Binding a surface that mixes greasy and charged groups poses a chemical problem: the binder has to shield nonpolar side chains from water without stranding a charge. The site in question, on a DUF4160 domain-containing protein from Burkholderiales, has leucines interspersed with acidic and basic residues across strands, loops and helix. The binder is an antibody Fv with a heavy chain (HC) and a light chain (LC). Every structure and binding change below is a computational prediction, not an observation.

Target: MKPKIAWVILNMPAVLPPFRAWRIVIYPNDHRPPHVHVLGVEEHARFELLCDLARVKLYSQKGFTLQQLRQLAAYLTRHIGQLCQQWENIHG

Starting design: VH: QVQLVQSGAEVKKPGASVKLSCKASGYTLTDHALNWVRQAPGQGLEWIGRINVKARKTSYAQKFQGRATLTADESTSTAYMELSSLRSEDTAVYFCARIAVGLFGYYTDYWGQGTLVTVSS VL: DIQMTQSPSSLSASVGDRVTITCRASQSVGYDLNWYQQKPGKAPKLLIYASKKLQSGVPSRFSGSGSGTDFTLTISSLQPEDFATYYCQQNYYTPTTFGQGTKVEIK

Computed backbone of the complex, before any changes:
């Protein structure tokens, strides 16, 4: 599991600039509902893109504090239009 | 302090249209999407649609597509729902309700008082 | 569209009783389930969101549980102000859909 995740991180382009040390990526093999992955060395989270609400919500995570997740949600929300467009470009 | 104040009761004939208003106070209208939900007498809740003014997006339940129109006027902090080609089964209380989005999901945290629309011959 | 089925449709209970209401989704909705209370002539009021998170100002006797397709609202000790109709709502799929309601009446 860990080697496959590391391989995907290295081979997937980020969809936004990193938030601190955490990469924001959309996997080409993921299915709806629209979502992004937030990846650190030991951290991971999935956020759903609520595109018609212009917001995100947390789907799953490991290794983040609640405050970090709120900051991530705020960052992703500021870029929600771009993220929703990139999801559709990849999966539309 | 957050309030959604809806327009007064309406009585309509079949085939007419109705336009209901929902005035928001205590928050900025563009900061939250709004749901429109109706409840026929003695029945449960039925989602009509939602509007996100900031994102300029609307969504409708299929049953209301083409009959319902959701709009908003930011300058008056007022949302509107228009329903056309009214039938007797459209008799219901119509609610506007504010959508809040938290980290773990979204929900309707404030509701208007409801507007009764009666459609009768 | 996702169908939400509540059980029971109605129940009679006394003050102090433990009340359990269930909600079943026709497909998995994860944790994206809300519970509302509605009294006659009034707008619904949010009780629980994200399956188990208590809305601010809601008494702690209300709790929610479940994920996927099966969800439960529990009132640990029924109070006079709790006689109302309760609705679940899924927010995972569009359109959002509500259960048919569960009426809680005085025995």
């Amino acid at each position: 599991m860990k080697p496959k995740i590391a391989w995907v991180i290295l081979n997937m382009p980020a969809v936004l600039p990193p938030f601190r040390a955490w990469r924001i990526v959309i996997y080409p093999n993921d299915h709806r509902p629209p979502h992004v992955h937030v990846l650190g060395v030991e951290e991971h989270a999935r956020f759903e893109l609520l595109c018609d609400l212009a917001r995100v919500k947390l789907y799953s995570q490991k290794g983040f504090t609640l405050q970090q997740l709120r900051q991530l949600a705020a960052y992703l929300t500021r870029h929600i239009g771009q993220l929703c467009q990139q999801w559709e470009n990849i999966h539309g | 302090q957050v309030q959604l104040v809806q327009s007064g009761a309406e009585v309509k004939k079949p085939g007419a249209s109705v336009k209901l208003s929902c005035k928001a106070s205590g928050y900025t209208l563009t900061d939250h999407a709004l749901n429109w939900v109706r409840q026929a007498p003695g029945q449960g809740l039925e989602w009509i649609g939602r509007i996100n003014v900031k994102a300029r997006k609307t969504s409708y339940a299929q049953k209301f597509q083409g009959r319902a129109t959701l709009t908003a006027d930011e300058s008056t902090s007022t949302a509107y729902m228009e329903l056309s080609s009214l039938r007797s089964e459209d008799t219901a209380v119509y609610f506007c309700a504010r959508i809040a989005v938290g980290l773990f999901g979204y929900y309707t945290d404030y509701w208007g008082q409801g507007t009764l629309v009666t459609v009768s011959s | 569209d996702i169908q939400m089925t509540q059980s029971p449709s109605s129940l009679s209970a006394s003050v102090g009783d433990r009340v359990t209401i269930t909600c079943r989704a026709s497909q998995s909705v994860g944790y994206d389930l809300n519970w509302y209370q509605q009294k006659p002539g009034k707008a619904p009021k949010l009780l629980i969101y994200a399956s188990k998170k208590l809305q601010s100002g809601v008494p702690s006797r209300f709790s929610g549980s479940g994920s996927g397709t099966d969800f439960t609202l529990t009132i640990s000790s029924l109070q006079p102000e709790d006689f109302a109709t309760y609705y679940c709502q899924q927010n995972y799929y569009t359109p959002t859909t509500f259960g048919q309601g569960t009426k809680v009446e005085i025995k």

Numbering runs sequentially along each chain rather than following an antibody scheme. Each step edits the running best and is compared with it.

Q: What does HC Leu103Asp, in CDR-H3, do to the starting design?

A: Predicted binding is far weaker. The leucine packs against target Leu58 and Leu69, and its backbone hydrogen-bonds to that of Leu58. The variant has no reliable pose, but a charged carboxylate probably cannot replace a hydrocarbon among these leucines.

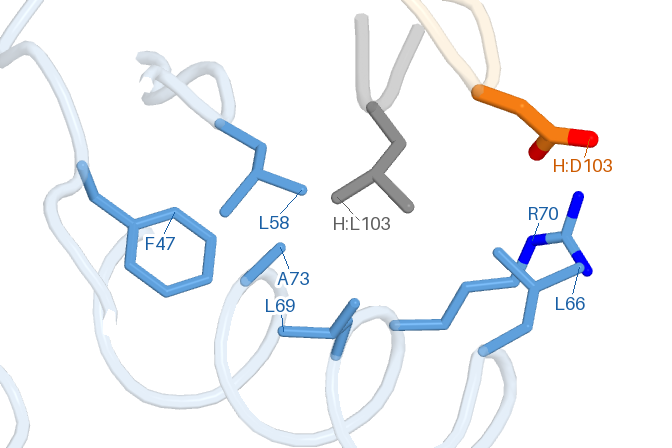
HC Leu103Asp overlaid on the earlier pose near target Leu58 and Leu69, with the old side chain gray, the new one orange and target residues blue. Dashes in these pictures mark polar contacts in a single prediction; the discussion ignores those that don't recur across predictions.

Q: How does HC Gly105Phe, in the same loop, fare?

A: It is predicted to bind much more weakly and cannot be placed with confidence. The glycine only grazes target Lys57. There may be no room for a ring, or the loop may need backbone angles that come easily only to glycine.

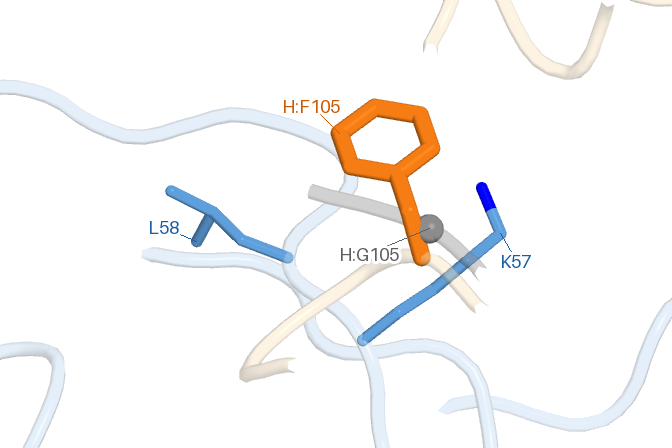
HC Gly105Phe overlaid on the earlier pose, with target Lys57 and Leu58.

Q: What about its neighbor, with HC Tyr106Phe?

A: Predicted binding is about the same, so tyrosine stays. Both rings rest against target Leu50 and Leu53, suggesting that the ring does the work and the hydroxyl adds little.

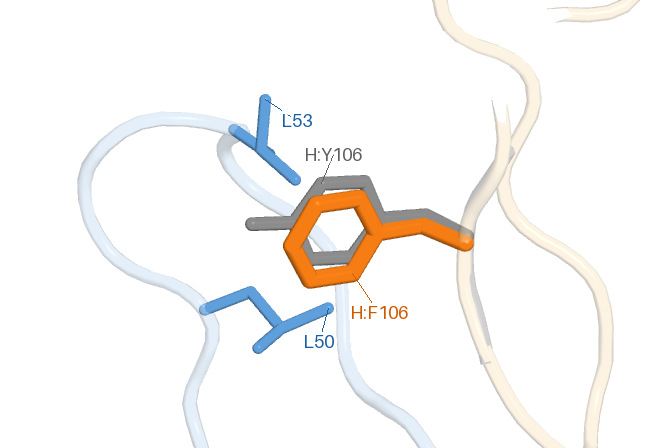
HC Tyr106Phe with target Leu50 and Leu53.

Q: What comes of HC Lys57Arg + Leu103Met + Gly105Leu?

A: The design is predicted to bind far more weakly. HC Lys57, in CDR-H2, normally hydrogen-bonds to the backbone of target Cys51 and lies against Asp52. No dependable pose shows what survives, and no single edit can be blamed, though losing the glycine again is a plausible contributor.

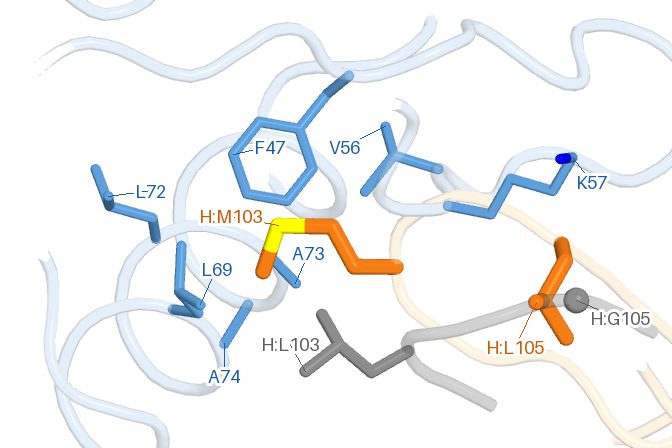
HC Leu103Met + Gly105Leu overlaid on the earlier pose, with target residues including Phe47, Lys57 and Leu69.

Q: Turning to CDR-L1, what does LC Asp32Tyr do?

A: Predicted binding becomes much weaker, and the pose is uncertain. The aspartate forms a salt bridge with target Lys57 while sitting close to the like charge of target Glu48. Tyrosine would remove that repulsion, but losing the bridge or adding bulk apparently costs more.

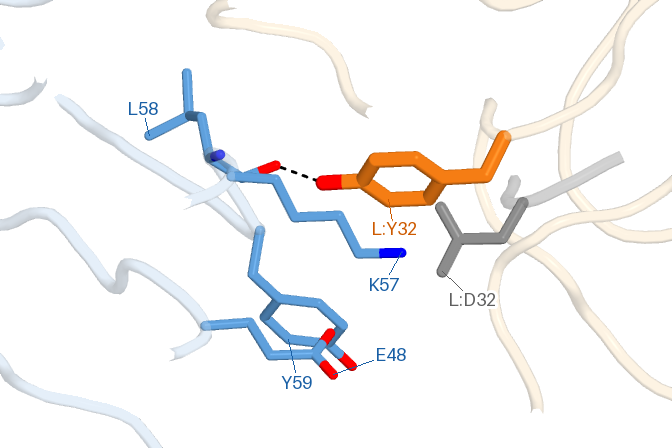
LC Asp32Tyr with target Glu48, Lys57, Leu58 and Tyr59.

Q: And HC Arg50Pro, at the start of CDR-H2?

A: This variant is predicted to bind far more weakly, with no trustworthy pose. The arginine makes a salt bridge to target Asp52. Proline cannot supply that charge and may also distort the binder's strand.

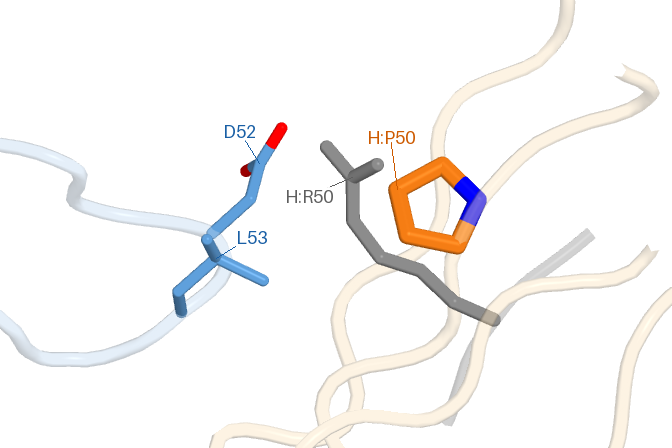
HC Arg50Pro with target Asp52 and Leu53.

Q: How does HC Leu103Ile compare?

A: Predicted binding is far weaker, and the complex cannot be modelled confidently. Isoleucine is as greasy as leucine but branches closer to the backbone. The fit against target Leu58 and Leu69 therefore seems to depend on shape as well as hydrophobicity.

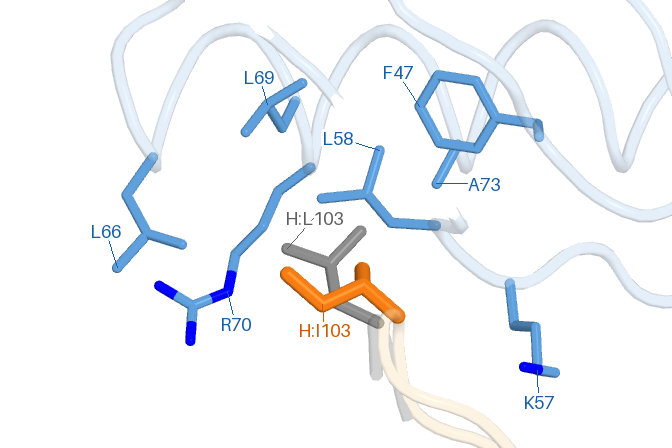
HC Leu103Ile overlaid on the earlier pose, with target residues including Leu58, Leu66 and Leu69.

Q: What happens with LC Tyr92Arg, in CDR-L3?

A: It is predicted to bind more tightly and becomes the running best. The tyrosine packs against target Pro33, whereas the arginine forms a salt bridge with target Glu48. It also comes near the positive target Lys57, but the attraction seems to outweigh the repulsion. Both of these target charges now have an oppositely charged LC partner.

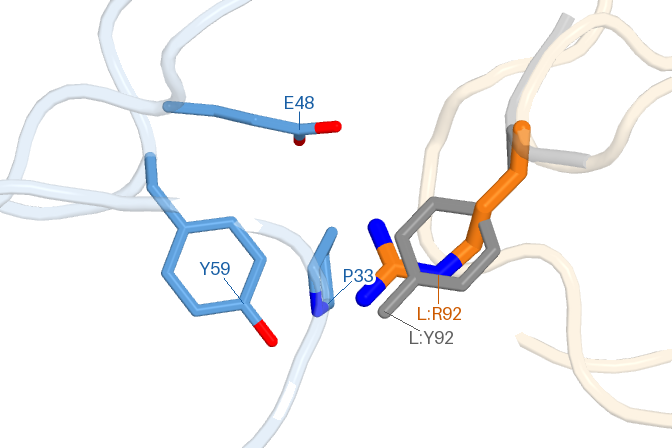
LC Tyr92Arg with target Pro33, Glu48 and Tyr59.

Q: With that edit in place, what does HC Arg50Glu do?

A: Predicted binding is much weaker, and no convincing pose emerges. The edit replaces the positive partner of target Asp52 with another acid, probably turning attraction into repulsion.

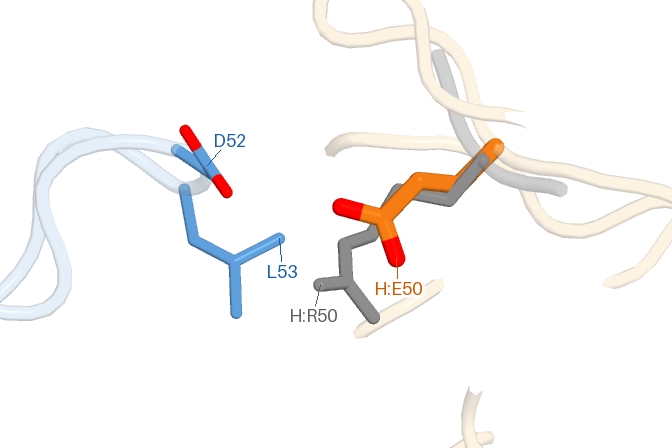
HC Arg50Glu with target Asp52 and Leu53.

Q: How about HC Phe104Met + Tyr106Arg + LC Asp32Ser?

A: Together they are predicted to bind far more weakly. They remove the ring lying on target Leu58 and Leu66, the ring on Leu50 and Leu53, and the acid paired with target Lys57. The pose is unreliable, and these losses cannot be weighed separately.

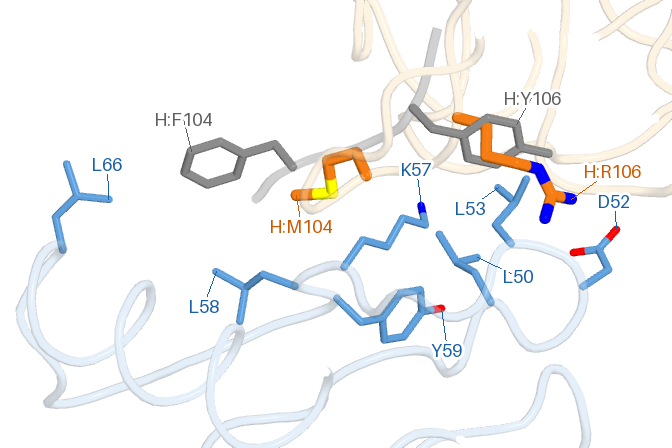
HC Phe104Met + Tyr106Arg overlaid on the earlier pose, with target residues including Leu50, Leu53, Leu58 and Leu66.

Q: What is the effect of LC Thr96Asp, in CDR-L3?

A: Predicted binding is stronger, and the edit joins the running best. Neither side chain touches the target consistently. Elsewhere, HC Lys57 regains its hydrogen bond to the backbone of target Cys51, which had lapsed, while HC Phe104 loses contact with target Leu66. The effect may be indirect, as the contacts do not clearly explain it.

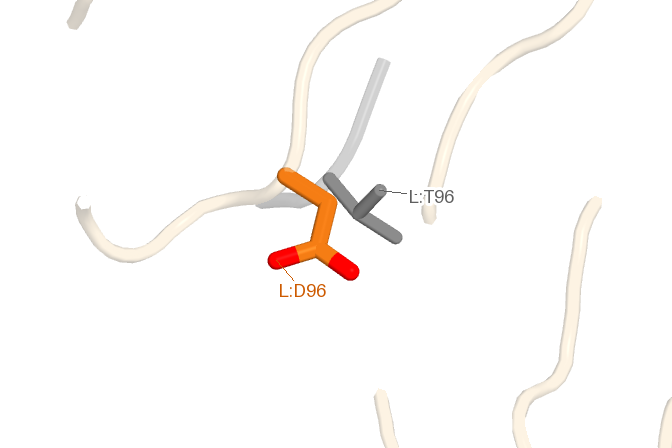
LC Thr96Asp, with no target residue close enough to be drawn.

Q: What follows from HC Arg50Tyr + Phe104Tyr + Tyr106Trp?

A: The combination is predicted to bind much more weakly. HC Tyr50 packs on target Asp52 and Leu53, but the salt bridge is gone. HC Tyr104 still meets target Leu58, HC Trp106 keeps Leu53 but loses Leu50, and HC Lys57 no longer rests on Asp52. The missing bridge fits the earlier results at HC position 50, though any of the edits could contribute.

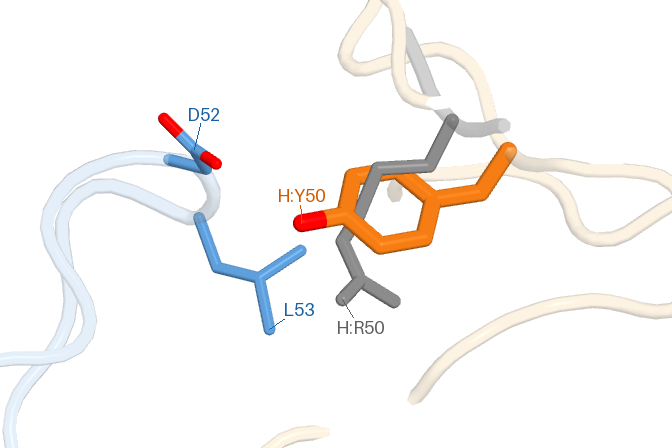
HC Arg50Tyr with target Asp52 and Leu53.

Q: How does CDR-H3 respond to HC Val101Pro + Gly102Ser + Gly105Pro?

A: Predicted binding is far weaker, with the pose left in doubt. The valine packs against target Arg55 and hydrogen-bonds to it through its backbone, while the glycines just brush target Val56 and Lys57. Adding prolines and removing glycines restricts the backbone, so the loop may be unable to reach its bound shape.

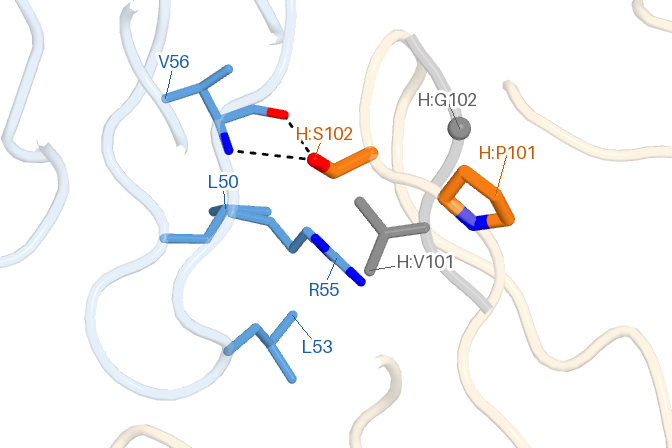
HC Val101Pro + Gly102Ser with target Leu50, Leu53, Arg55 and Val56.

Q: What does HC His32Phe do in CDR-H1?

A: Predicted binding is essentially unchanged, and the edit is not kept. Neither residue makes lasting contact with the target. HC Phe104 recovers target Leu66 while HC Lys57 loses its hydrogen bond to target Cys51, so these contacts seem to come and go easily.

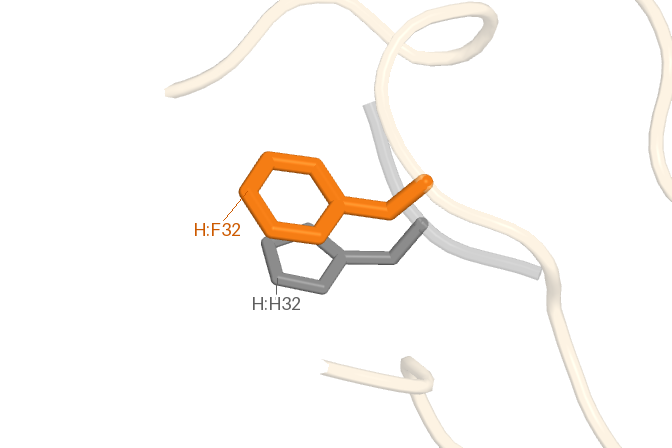
HC His32Phe, with no target residue near enough to be shown.

Q: What about HC Thr108Ser + LC Gly30Val + Tyr31Arg?

A: This design is predicted to bind more tightly, and all of its edits enter the running best. None of the old residues contacts the target steadily. Now, in CDR-L1, LC Val30 packs against target Tyr59 and LC Arg31 hydrogen-bonds to that tyrosine's backbone. HC Ser108, in CDR-H3, makes no steady contact, and LC Arg92 gives up a contact it had made with target Pro33. The new grip on Tyr59 is the likeliest explanation, but no edit is tested alone.

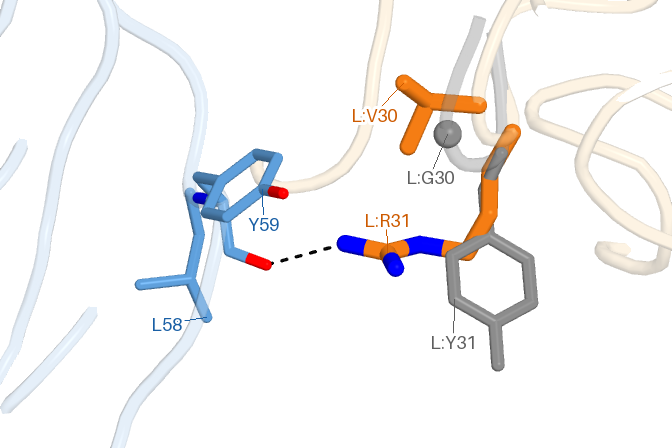
LC Gly30Val + Tyr31Arg with target Leu58 and Tyr59.

Q: Back in CDR-H3, how does HC Leu103Thr fare?

A: Predicted binding is much weaker. Threonine keeps the backbone hydrogen bond with target Leu58 but loses the packing on Leu58 and Leu69, and HC Phe104 picking up target Leu66 does not compensate. Along with the aspartate and isoleucine results, this suggests that the position needs leucine's particular reach and shape.

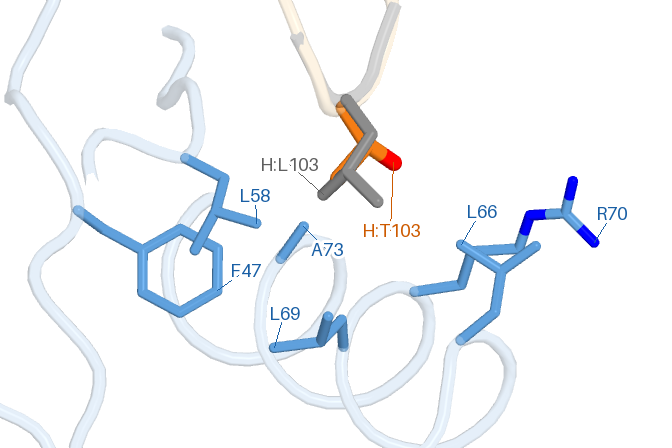
HC Leu103Thr with target residues including Leu58, Leu66 and Leu69.

Q: And next door, HC Phe104Leu?

A: It is predicted to bind about as tightly, so phenylalanine remains. Leucine packs on target Leu58 just as the ring does, and LC Arg31 adds a hydrogen bond to the backbone of Leu58 without evident benefit. An aromatic ring appears to be optional here.

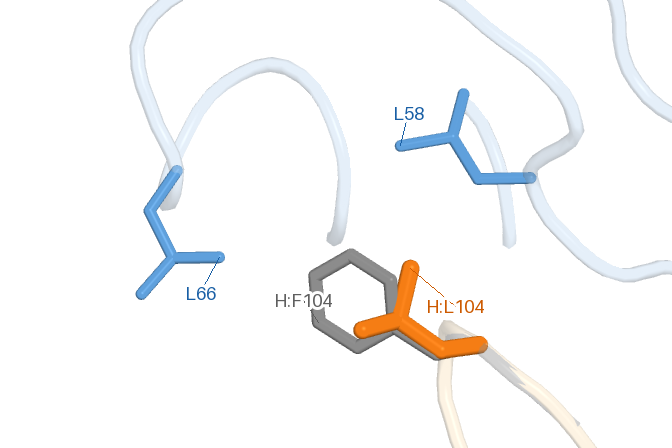
HC Phe104Leu with target Leu58 and Leu66.

The best design overall carries HC Thr108Ser + LC Gly30Val + Tyr31Arg + Tyr92Arg + Thr96Asp. It is predicted to bind far more tightly than the start, and its interface is modelled with confidence.

Final design: VH: QVQLVQSGAEVKKPGASVKLSCKASGYTLTDHALNWVRQAPGQGLEWIGRINVKARKTSYAQKFQGRATLTADESTSTAYMELSSLRSEDTAVYFCARIAVGLFGYYSDYWGQGTLVTVSS VL: DIQMTQSPSSLSASVGDRVTITCRASQSVVRDLNWYQQKPGKAPKLLIYASKKLQSGVPSRFSGSGSGTDFTLTISSLQPEDFATYYCQQNRYTPDTFGQGTKVEIK

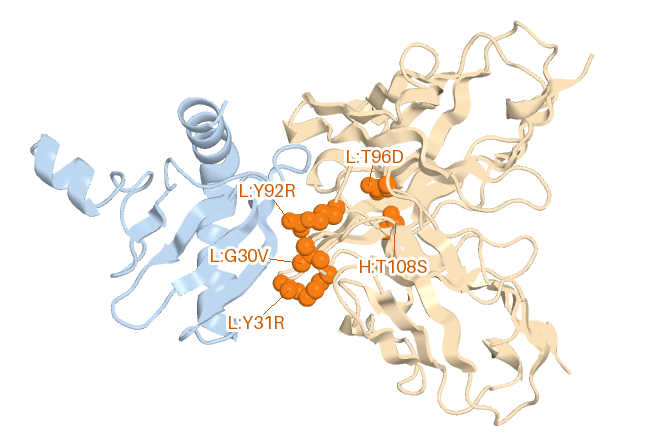
The whole final complex, with the target pale blue, the binder pale orange and side chains that differ from the start as orange spheres.

What does this target want from a binder? The predictions favor covering its leucines with well-fitted nonpolar side chains from CDR-H3. HC position 103 prefers leucine against target Leu58 and Leu69. There is more latitude at HC 104, where phenylalanine or leucine serves Leu58, and at HC 106, where tyrosine or phenylalanine covers Leu50 and Leu53. HC Ile99 and Val101 add packing on target Leu53 and Arg55, and HC Asn52 hydrogen-bonds to the backbone of target Asp52 and Leu53, though none of these is tested alone.

Around that packing, the predictions favor matched charges: HC Arg50 for target Asp52, LC Asp32 for target Lys57 and LC Arg92 for target Glu48. They also favor a design that reaches target Tyr59 with a small hydrophobe at LC 30 and a hydrogen-bond donor at LC 31, and, for unclear reasons, an aspartate at LC 96. They disfavor removing the salt bridges, putting a polar or beta-branched residue at HC 103, and replacing HC Gly105 with something bulky or rigid.